Changing a minibinder against a HicB family protein

Our target is a predicted nuclease of the RNase H fold, HicB family, from Peptococcus: MFLVYPAIFYAAEEGGYIVEFPDLDGIVTQGDGEAEAFEMAEDALGTWLYEAYIAGEGYPKASALKDIKPEALEATVKAGTFVTLIGLDIDAYVRSMDHKTVQRTVSLPSYLNEMARNRNINCSQLLQEALKKELHCV

Our starting binder has 80 residues in two helices: MESIEDFREAFKEFLEKLKEIHEIFKEELKAFKKYLKEQGGGDGDSPKELIKDFVKIFAKAFKNLYKEWKKFRKEYPKNQ

Predicted starting complex, target first:
């Protein structure tokens, strides 16, 4: 299930952004640059939606971008402030947090098993990464 | 050793703490805005700039909480 919420990126004088989610009770986070600000926005979104996902409850209603006003904090709005959408595949996010594994028996040529063992290759992790790539999971 | 239910319990505890700090942020921000309004609009310093500095302090604190949780989350299986 892909969830999308508007977020306000308030430009900071020193660079970077304060990030606010109006629809998630006004939670805030921060990044020292664009990349960190988006990463922290995704973390905040996933964290606040995780409990609703696990409980099978409804999610907060998302506002339309056009209805978002950066002046809502009554703070200085510097040039470079913008509003955008933060999207999250909540199923993929929760799977990335799930540490439960199941055992699966696979057959390997003995020479590959020996080489992998001698090189301390984590075969389970390698298989998981390959499967996630083939299945387009995160 | 540790199960998915133990991880979810650790997450619930983190989220409860996060929600408590968020409530403090909301209440303190509301009180700060009221204080600034009662000062009749401080000369020289825009109330909006002071509000931004106040929000920035909490925004950085929340960032650090999310980063520490992310680190714990990535290392969780290693504690088994």
């Amino acid at each position: 299930m892909f969830l999308v919420y508007p977020a306000i990126f308030y430009a900071a004088e020193e660079g970077g952004y304060i990030v606010e989610f109006p629809d998630l009770d006004g939670i805030v986070t921060q990044g020292d640059g664009e990349a960190e600000a988006f990463e922290m926005a995704e973390d905040a979104l996933g964290t606040w939606l995780y409990e609703a996902y696990i409980a099978g409850e409804g999610y907060p209603k998302a506002s339309a971008l056009k209805d978002i006003k950066p002046e809502a904090l009554e703070a200085t709005v510097k040039a470079g402030t913008f509003v955008t959408l933060i999207g999250l595949d909540i199923d993929a996010y929760v799977r990335s947090m799930d540490h439960k594994t199941v055992q699966r028996t696979v057959s390997l040529p003995s020479y590959l098993n020996e080489m992998a063992r001698n090189r301390n290759i984590n075969c389970s992790q390698l298989l998981q990464e390959a499967l996630k790539k083939e299945l387009h999971c995160v | 050793m540790e199960s998915i239910e133990d991880f979810r319990e650790a997450f619930k505890e983190f989220l409860e703490k996060l929600k408590e700090i968020h409530e403090i942020f909301k209440e303190e921000l509301k009180a700060f805005k009221k204080y600034l309004k009662e000062q009749g609009g401080g000369d020289g310093d825009s109330p909006k700039e002071l509000i931004k500095d106040f929000v920035k302090i909490f925004a950085k604190a929340f960032k650090n909480l999310y980063k520490e949780w992310k680190k714990f989350r990535k290392e969780y299986p290693k504690n088994q």

The site centers on the target's Val28, Met40, Thr47 and Trp48, bordered by acidic residues such as Asp25, Glu36, Asp43 and Glu51. The binder meets the middle with aromatic side chains and the border largely with lysines. Every complex here is a computed model, and every outcome is a prediction drawn from it. We compare each mutant with the best design so far, the incumbent.

We begin with glutamate 49 to alanine and arginine 73 to glutamine. Predicted affinity falls sharply. In the incumbent, Glu49 hydrogen-bonds to the target's Thr76, while Arg73 bonds to its Tyr93 and rests against Met97. Losing those side chains may matter, but the mutant cannot be placed reliably, so its contacts are unknown.

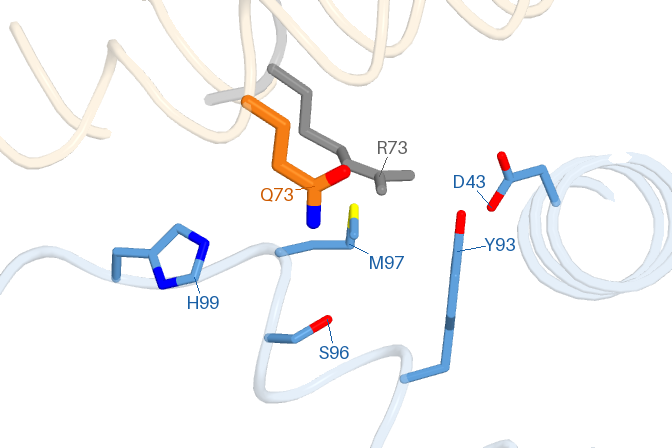
Arginine 73 to glutamine near target Tyr93 and Met97, with the old side chain gray, the new orange and the target blue. Dashes in these pictures mark polar contacts in a single prediction; the text follows the consensus of the predictions, so the two can differ.

With phenylalanine 7 to lysine and phenylalanine 62 to arginine, predicted binding is greatly reduced. The original rings cover the target's Met97 and His99, and its Val28, respectively. No dependable complex emerges, plausibly because charges suit these largely nonpolar spots poorly.

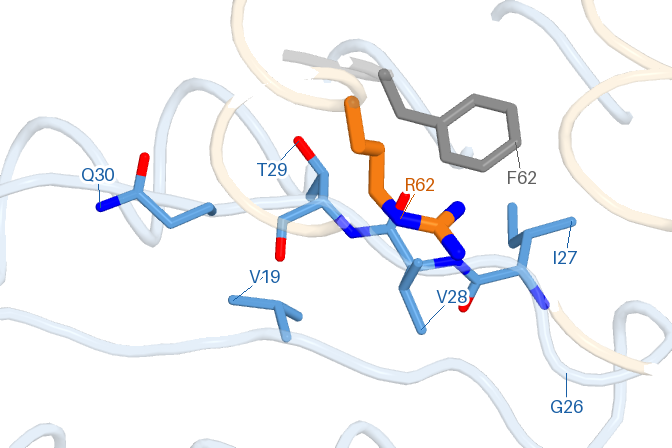
Phenylalanine 62 to arginine near target Val28, overlaid on the incumbent's pose.

Next come phenylalanine 11 to tyrosine, phenylalanine 62 to tryptophan and lysine 63 to arginine. Predicted affinity is far lower, and the placement uncertain. The binder's Lys63 normally hydrogen-bonds to target Gln30, lies along Met40 and pairs with Asp32 and Glu36. All three replacements are larger, so crowding is one possibility.

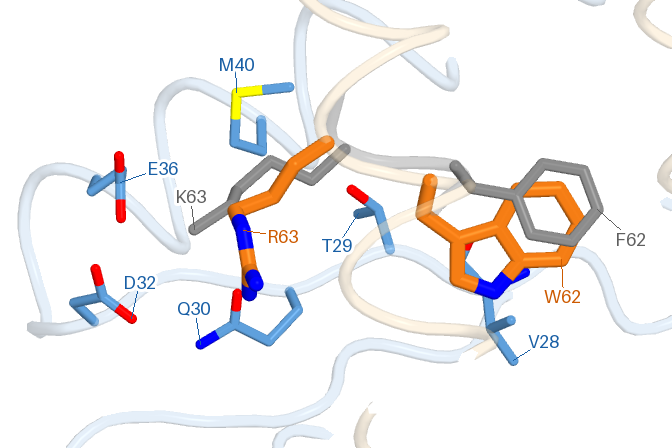
Lysine 63 to arginine and phenylalanine 62 to tryptophan, overlaid near target Val28 and Glu36.

Histidine 22 to serine, valine 55 to lysine and lysine 63 to isoleucine make the modelled interaction much weaker. There is no trustworthy structure, but serine seems too short to span the target's Asp25, Ile27 and Trp48 as histidine does. The other changes add charge beside target Leu73 and remove it beside Glu36.

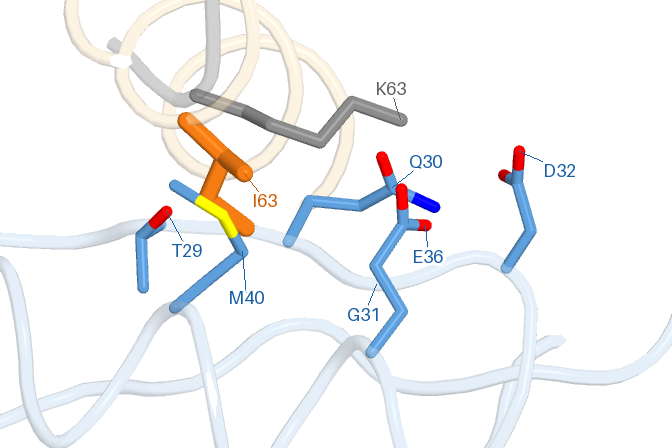
Lysine 63 to isoleucine, overlaid near target Asp32 and Glu36.

Now take phenylalanine 11 to arginine, lysine 17 to glutamate and tryptophan 69 to leucine. This mutant is far inferior by the score. The incumbent's Phe11 lies against target Thr47 and Tyr50, its Lys17 has no steady partner, and its Trp69 only grazes target Met97. With the new arrangement unresolved, we cannot assign blame.

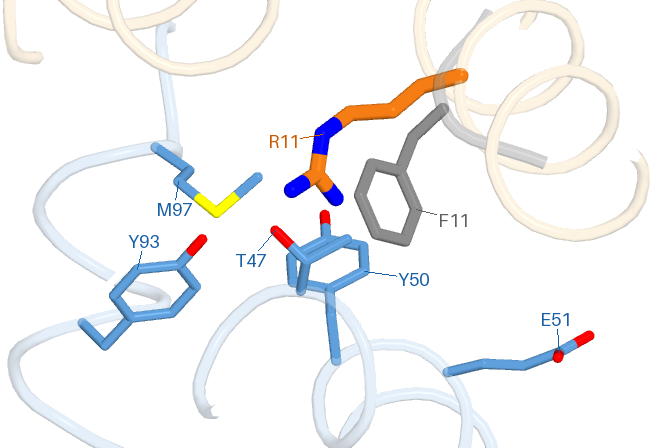
Phenylalanine 11 to arginine, overlaid near target Tyr50 and Glu51.

After leucine 15 to glutamine and phenylalanine 25 to tyrosine, predicted affinity falls steeply. The old side chains touch the target's Glu51 and Val28, respectively. Both changes add polar groups that may be costly to bury, though the model is too uncertain to show this.

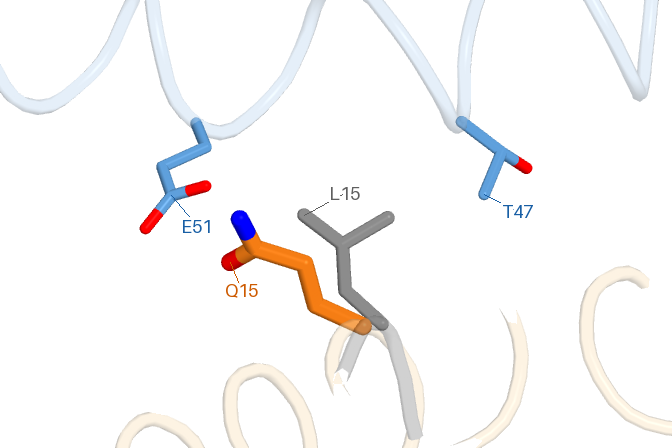
Leucine 15 to glutamine, overlaid near target Thr47 and Glu51.

With aspartate 45 to glutamate and lysine 52 to leucine, predicted affinity rises. Binder position 45 has no steady contact either way. At 52, lysine's hydrogen bond to the backbone of target Ala11 gives way to leucine nestled among Tyr10, Ile18 and Ala75. That nonpolar fit is the likelier explanation, though neither change is tested alone. Both enter the new incumbent.

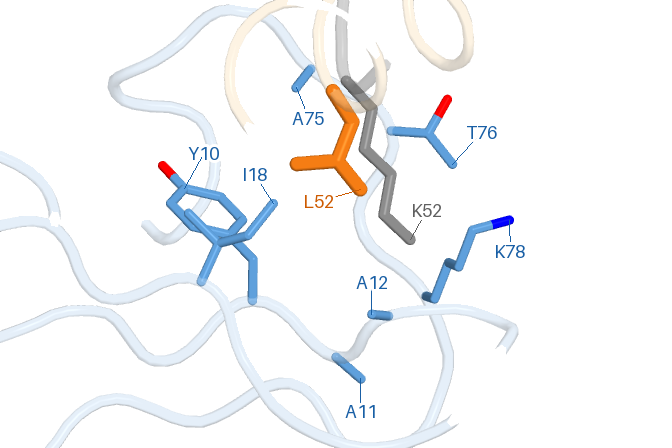
Lysine 52 to leucine among target Tyr10, Ile18 and Ala75.

Phenylalanine 25 to isoleucine, lysine 70 to leucine and proline 77 to alanine leave predicted binding greatly reduced. Binder position 25 loses target Val28, and position 70 loses its salt bridges to target Glu39 and Asp43, which leucine cannot form. Either loss could matter. Position 77 still just brushes target His99.

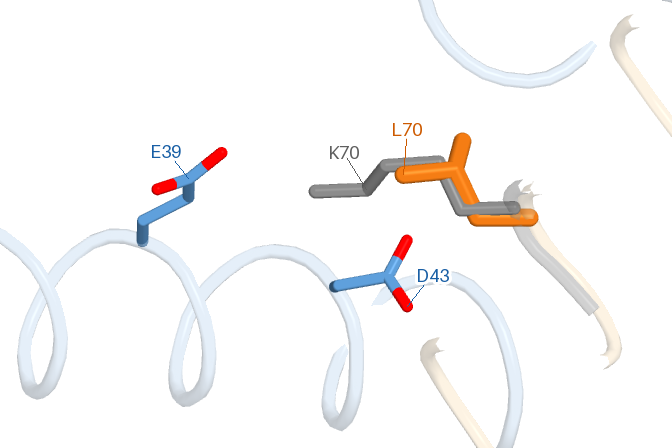
Lysine 70 to leucine near target Glu39 and Asp43.

For lysine 26 to glutamate with tyrosine 66 to aspartate, the modelled interaction gets far weaker, with no settled geometry. The binder's Lys26 ordinarily pairs with target Asp25, and its Tyr66 covers target Thr29, Met40, Ala44 and Thr47. The acidic surface probably repels the new carboxylates, and aspartate cannot fill a ring's space.

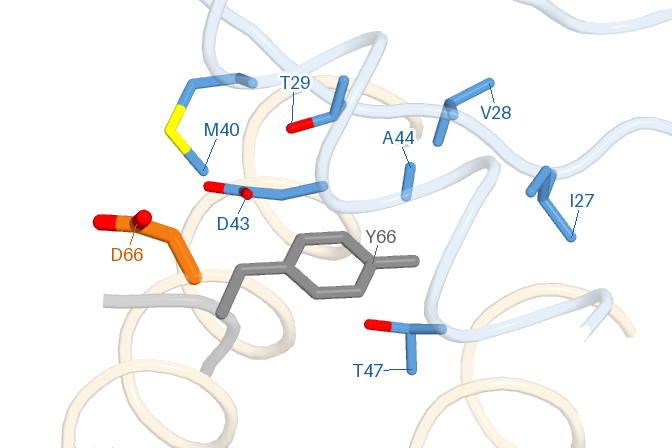
Tyrosine 66 to aspartate, overlaid near target Met40 and Asp43.

Next are isoleucine 4 to glutamate, lysine 19 to valine and proline 77 to aspartate. Predicted binding is essentially unchanged. The binder's Glu4 gains hydrogen bonds to target Thr101, while its Val19 touches target Glu51 without lysine's salt bridge. Position 77 stays marginal. Gains and losses may cancel, and we keep the incumbent.

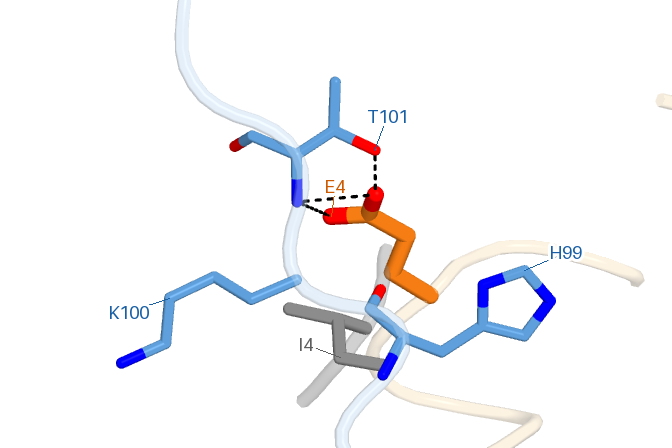
Isoleucine 4 to glutamate near target His99 and Thr101, with the old binder overlaid on the new pose.

Lysine 48 to alanine, alanine 59 to valine and tyrosine 66 to leucine give much lower predicted affinity and no reliable placement. The incumbent's Lys48 lies along target Ala75 and Thr76, and its Ala59 sits against target Ile18, Val28 and Thr29. Valine may crowd that spot, while leucine may underfill the tyrosine's site.

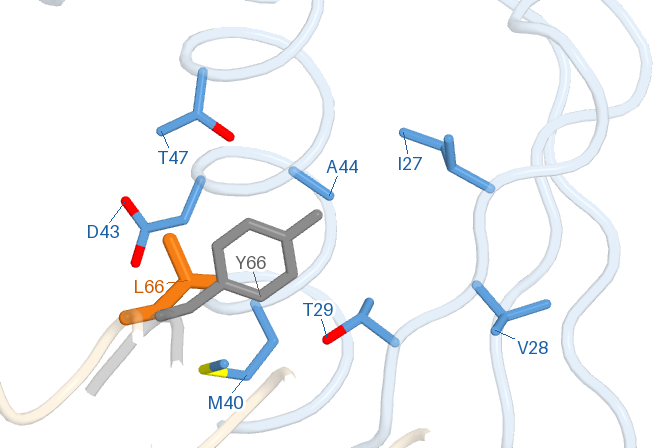
Tyrosine 66 to leucine near target Met40 and Ala44.

When we change phenylalanine 7 to isoleucine, phenylalanine 11 to tyrosine and leucine 52 to alanine, predicted affinity falls a long way. The new contacts are uncertain, but alanine presumably gives up much of leucine's fit by target Tyr10 and Ile18. The other changes may disturb contacts with target Met97 and Tyr50.

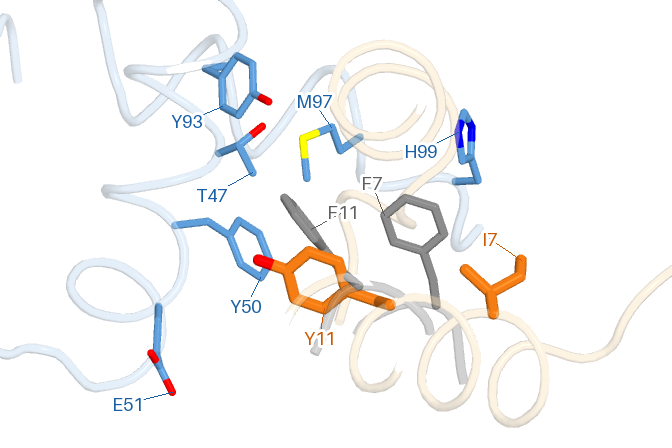
Phenylalanine 11 to tyrosine and phenylalanine 7 to isoleucine, overlaid near target Tyr50 and Met97.

Now take phenylalanine 11 to arginine, leucine 15 to methionine and proline 77 to serine. Predicted binding is improved, and all three carry forward. The binder's Arg11 keeps contact with target Tyr50, leaves Thr47 and forms a salt bridge with Glu51. Its Met15 reaches both Thr47 and Glu51, perhaps covering what the ring vacates, while its Ser77 only skims target His99. The same arginine appears in an earlier, far inferior mutant, so the accompanying changes evidently matter.

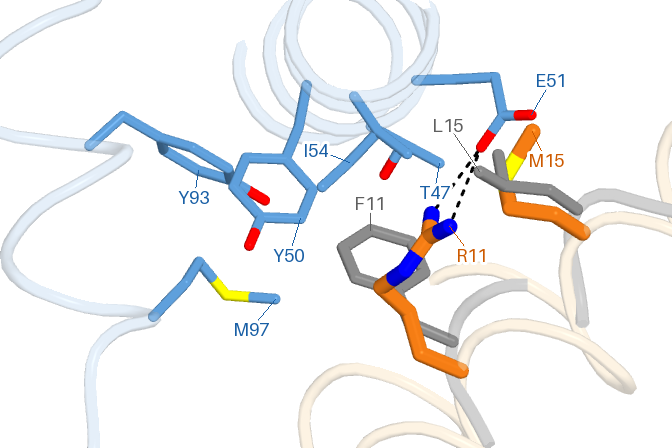
Phenylalanine 11 to arginine and leucine 15 to methionine near target Thr47, Tyr50 and Glu51.

The mutant with lysine 63 to isoleucine, tyrosine 66 to phenylalanine and arginine 73 to tryptophan is far inferior by the score. Its geometry is unresolved. It lacks the charge that pairs with target Asp32 and Glu36 and the hydroxyl that can bond to Trp48, and it adds bulk by Met97. Any of these could contribute.

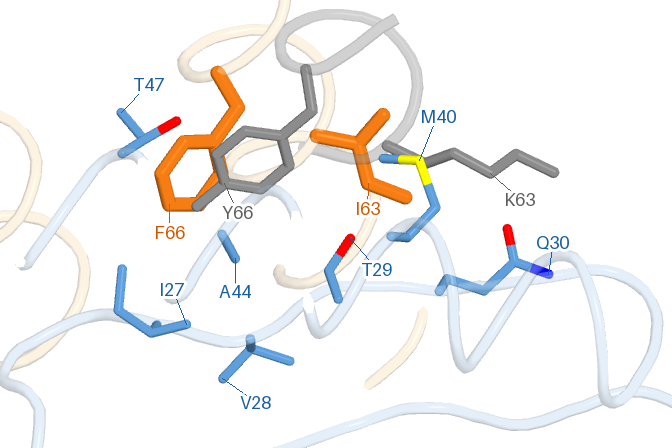
Tyrosine 66 to phenylalanine and lysine 63 to isoleucine near target Gln30 and Met40.

With valine 55 to proline, lysine 63 to leucine and tyrosine 66 to valine, the modelled interaction gets much weaker, leaving no credible arrangement. Proline may distort the helix where it meets target Val28 and Leu73, compounding the loss of the lysine's charge and the tyrosine's ring.

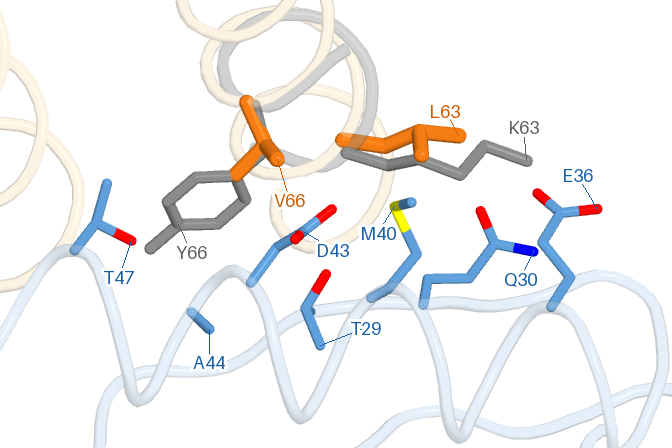
Tyrosine 66 to valine and lysine 63 to leucine near target Glu36 and Met40.

Valine 55 to lysine and tyrosine 66 to phenylalanine sharply reduce predicted binding. The binder's Lys55 finds a salt bridge with target Glu20 and touches Ala75, but abandons Val28 and Leu73. Its Phe66 keeps the ring contacts and loses the hydrogen bond to target Trp48, and its Arg11 no longer pairs with target Glu51. The new salt bridge apparently cannot repay these losses.

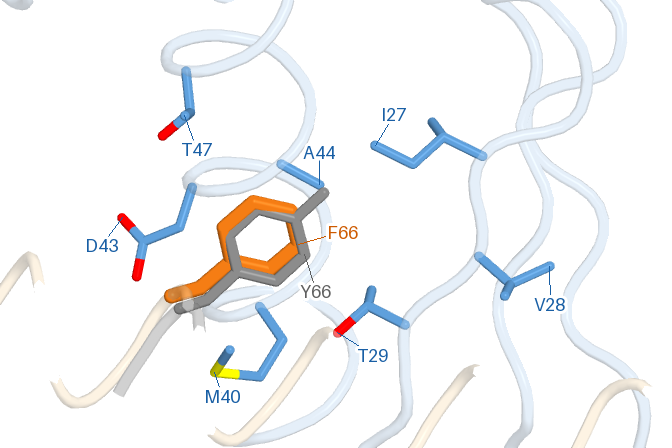
Tyrosine 66 to phenylalanine near target Thr29, Met40 and Thr47.

After glycine 44 to leucine, lysine 63 to isoleucine and arginine 73 to tryptophan, predicted affinity is far lower, and the pose is doubtful. The binder's Gly44 has no steady contact, though replacing it could strain the backbone. Losing the lysine's network around target Gln30 is again a suspect, as is bulk beside Met97.

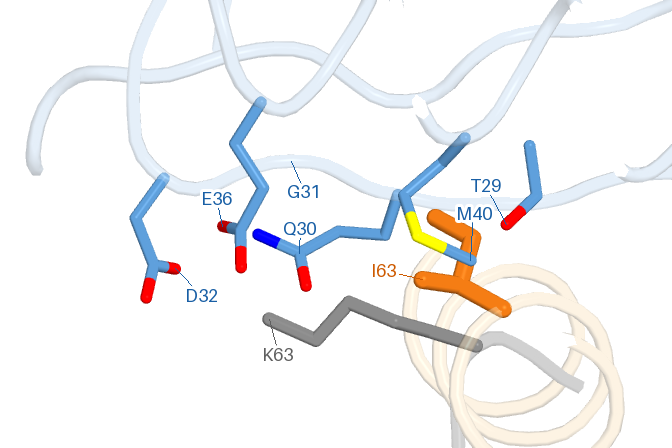
Lysine 63 to isoleucine, overlaid near target Gln30 and Glu36.

With arginine 11 to asparagine, phenylalanine 25 to valine and alanine 59 to asparagine, predicted affinity falls heavily. We cannot read the new contacts, but the charge facing target Glu51 is gone. Around target Val28, valine may leave a gap while asparagine crowds in a polar group.

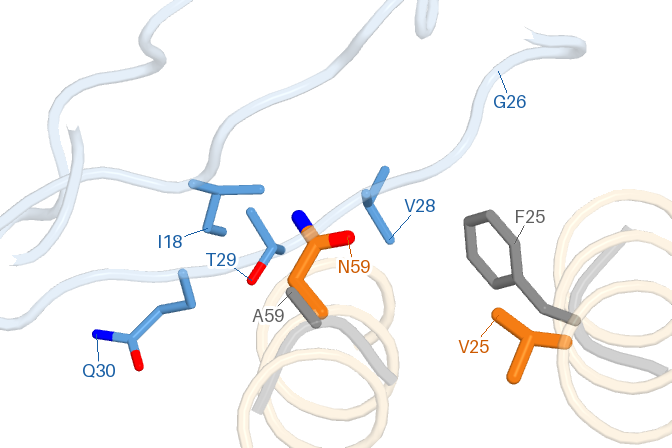
Alanine 59 to asparagine and phenylalanine 25 to valine, overlaid near target Ile18 and Val28.

The best design therefore carries phenylalanine 11 to arginine, leucine 15 to methionine, aspartate 45 to glutamate, lysine 52 to leucine and proline 77 to serine. Its predicted affinity is far higher than the starting binder's, and its interface is modelled with confidence.

Here is its sequence: MESIEDFREARKEFMEKLKEIHEIFKEELKAFKKYLKEQGGGDGESPKELILDFVKIFAKAFKNLYKEWKKFRKEYSKNQ

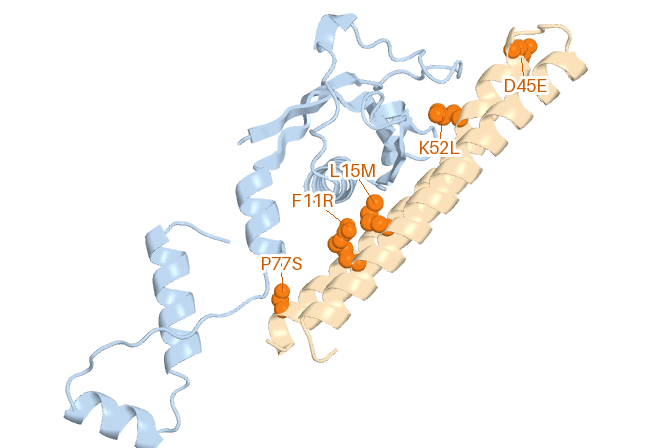
The final complex, with the target pale blue, the binder pale orange and the changed side chains as orange spheres.

So what does this target want? The predictions favor a binder with a closely fitted nonpolar middle: Phe25, Val55, a small Ala59 and Phe62 around the target's Val28, and leucine at 52 by the target's Tyr10 and Ile18. At binder position 66 they favor tyrosine, offering both a ring and a hydrogen bond. Around the edge they favor positive charge, with the binder's Lys26, Lys63 and Lys70 facing carboxylates, and its Arg11 and Met15 together by target Glu51.

They argue against removing those charges, putting acids opposite acids, and shrinking, enlarging or charging the side chains around target Val28. Since every mutant combines changes, each preference for a single position remains an inference.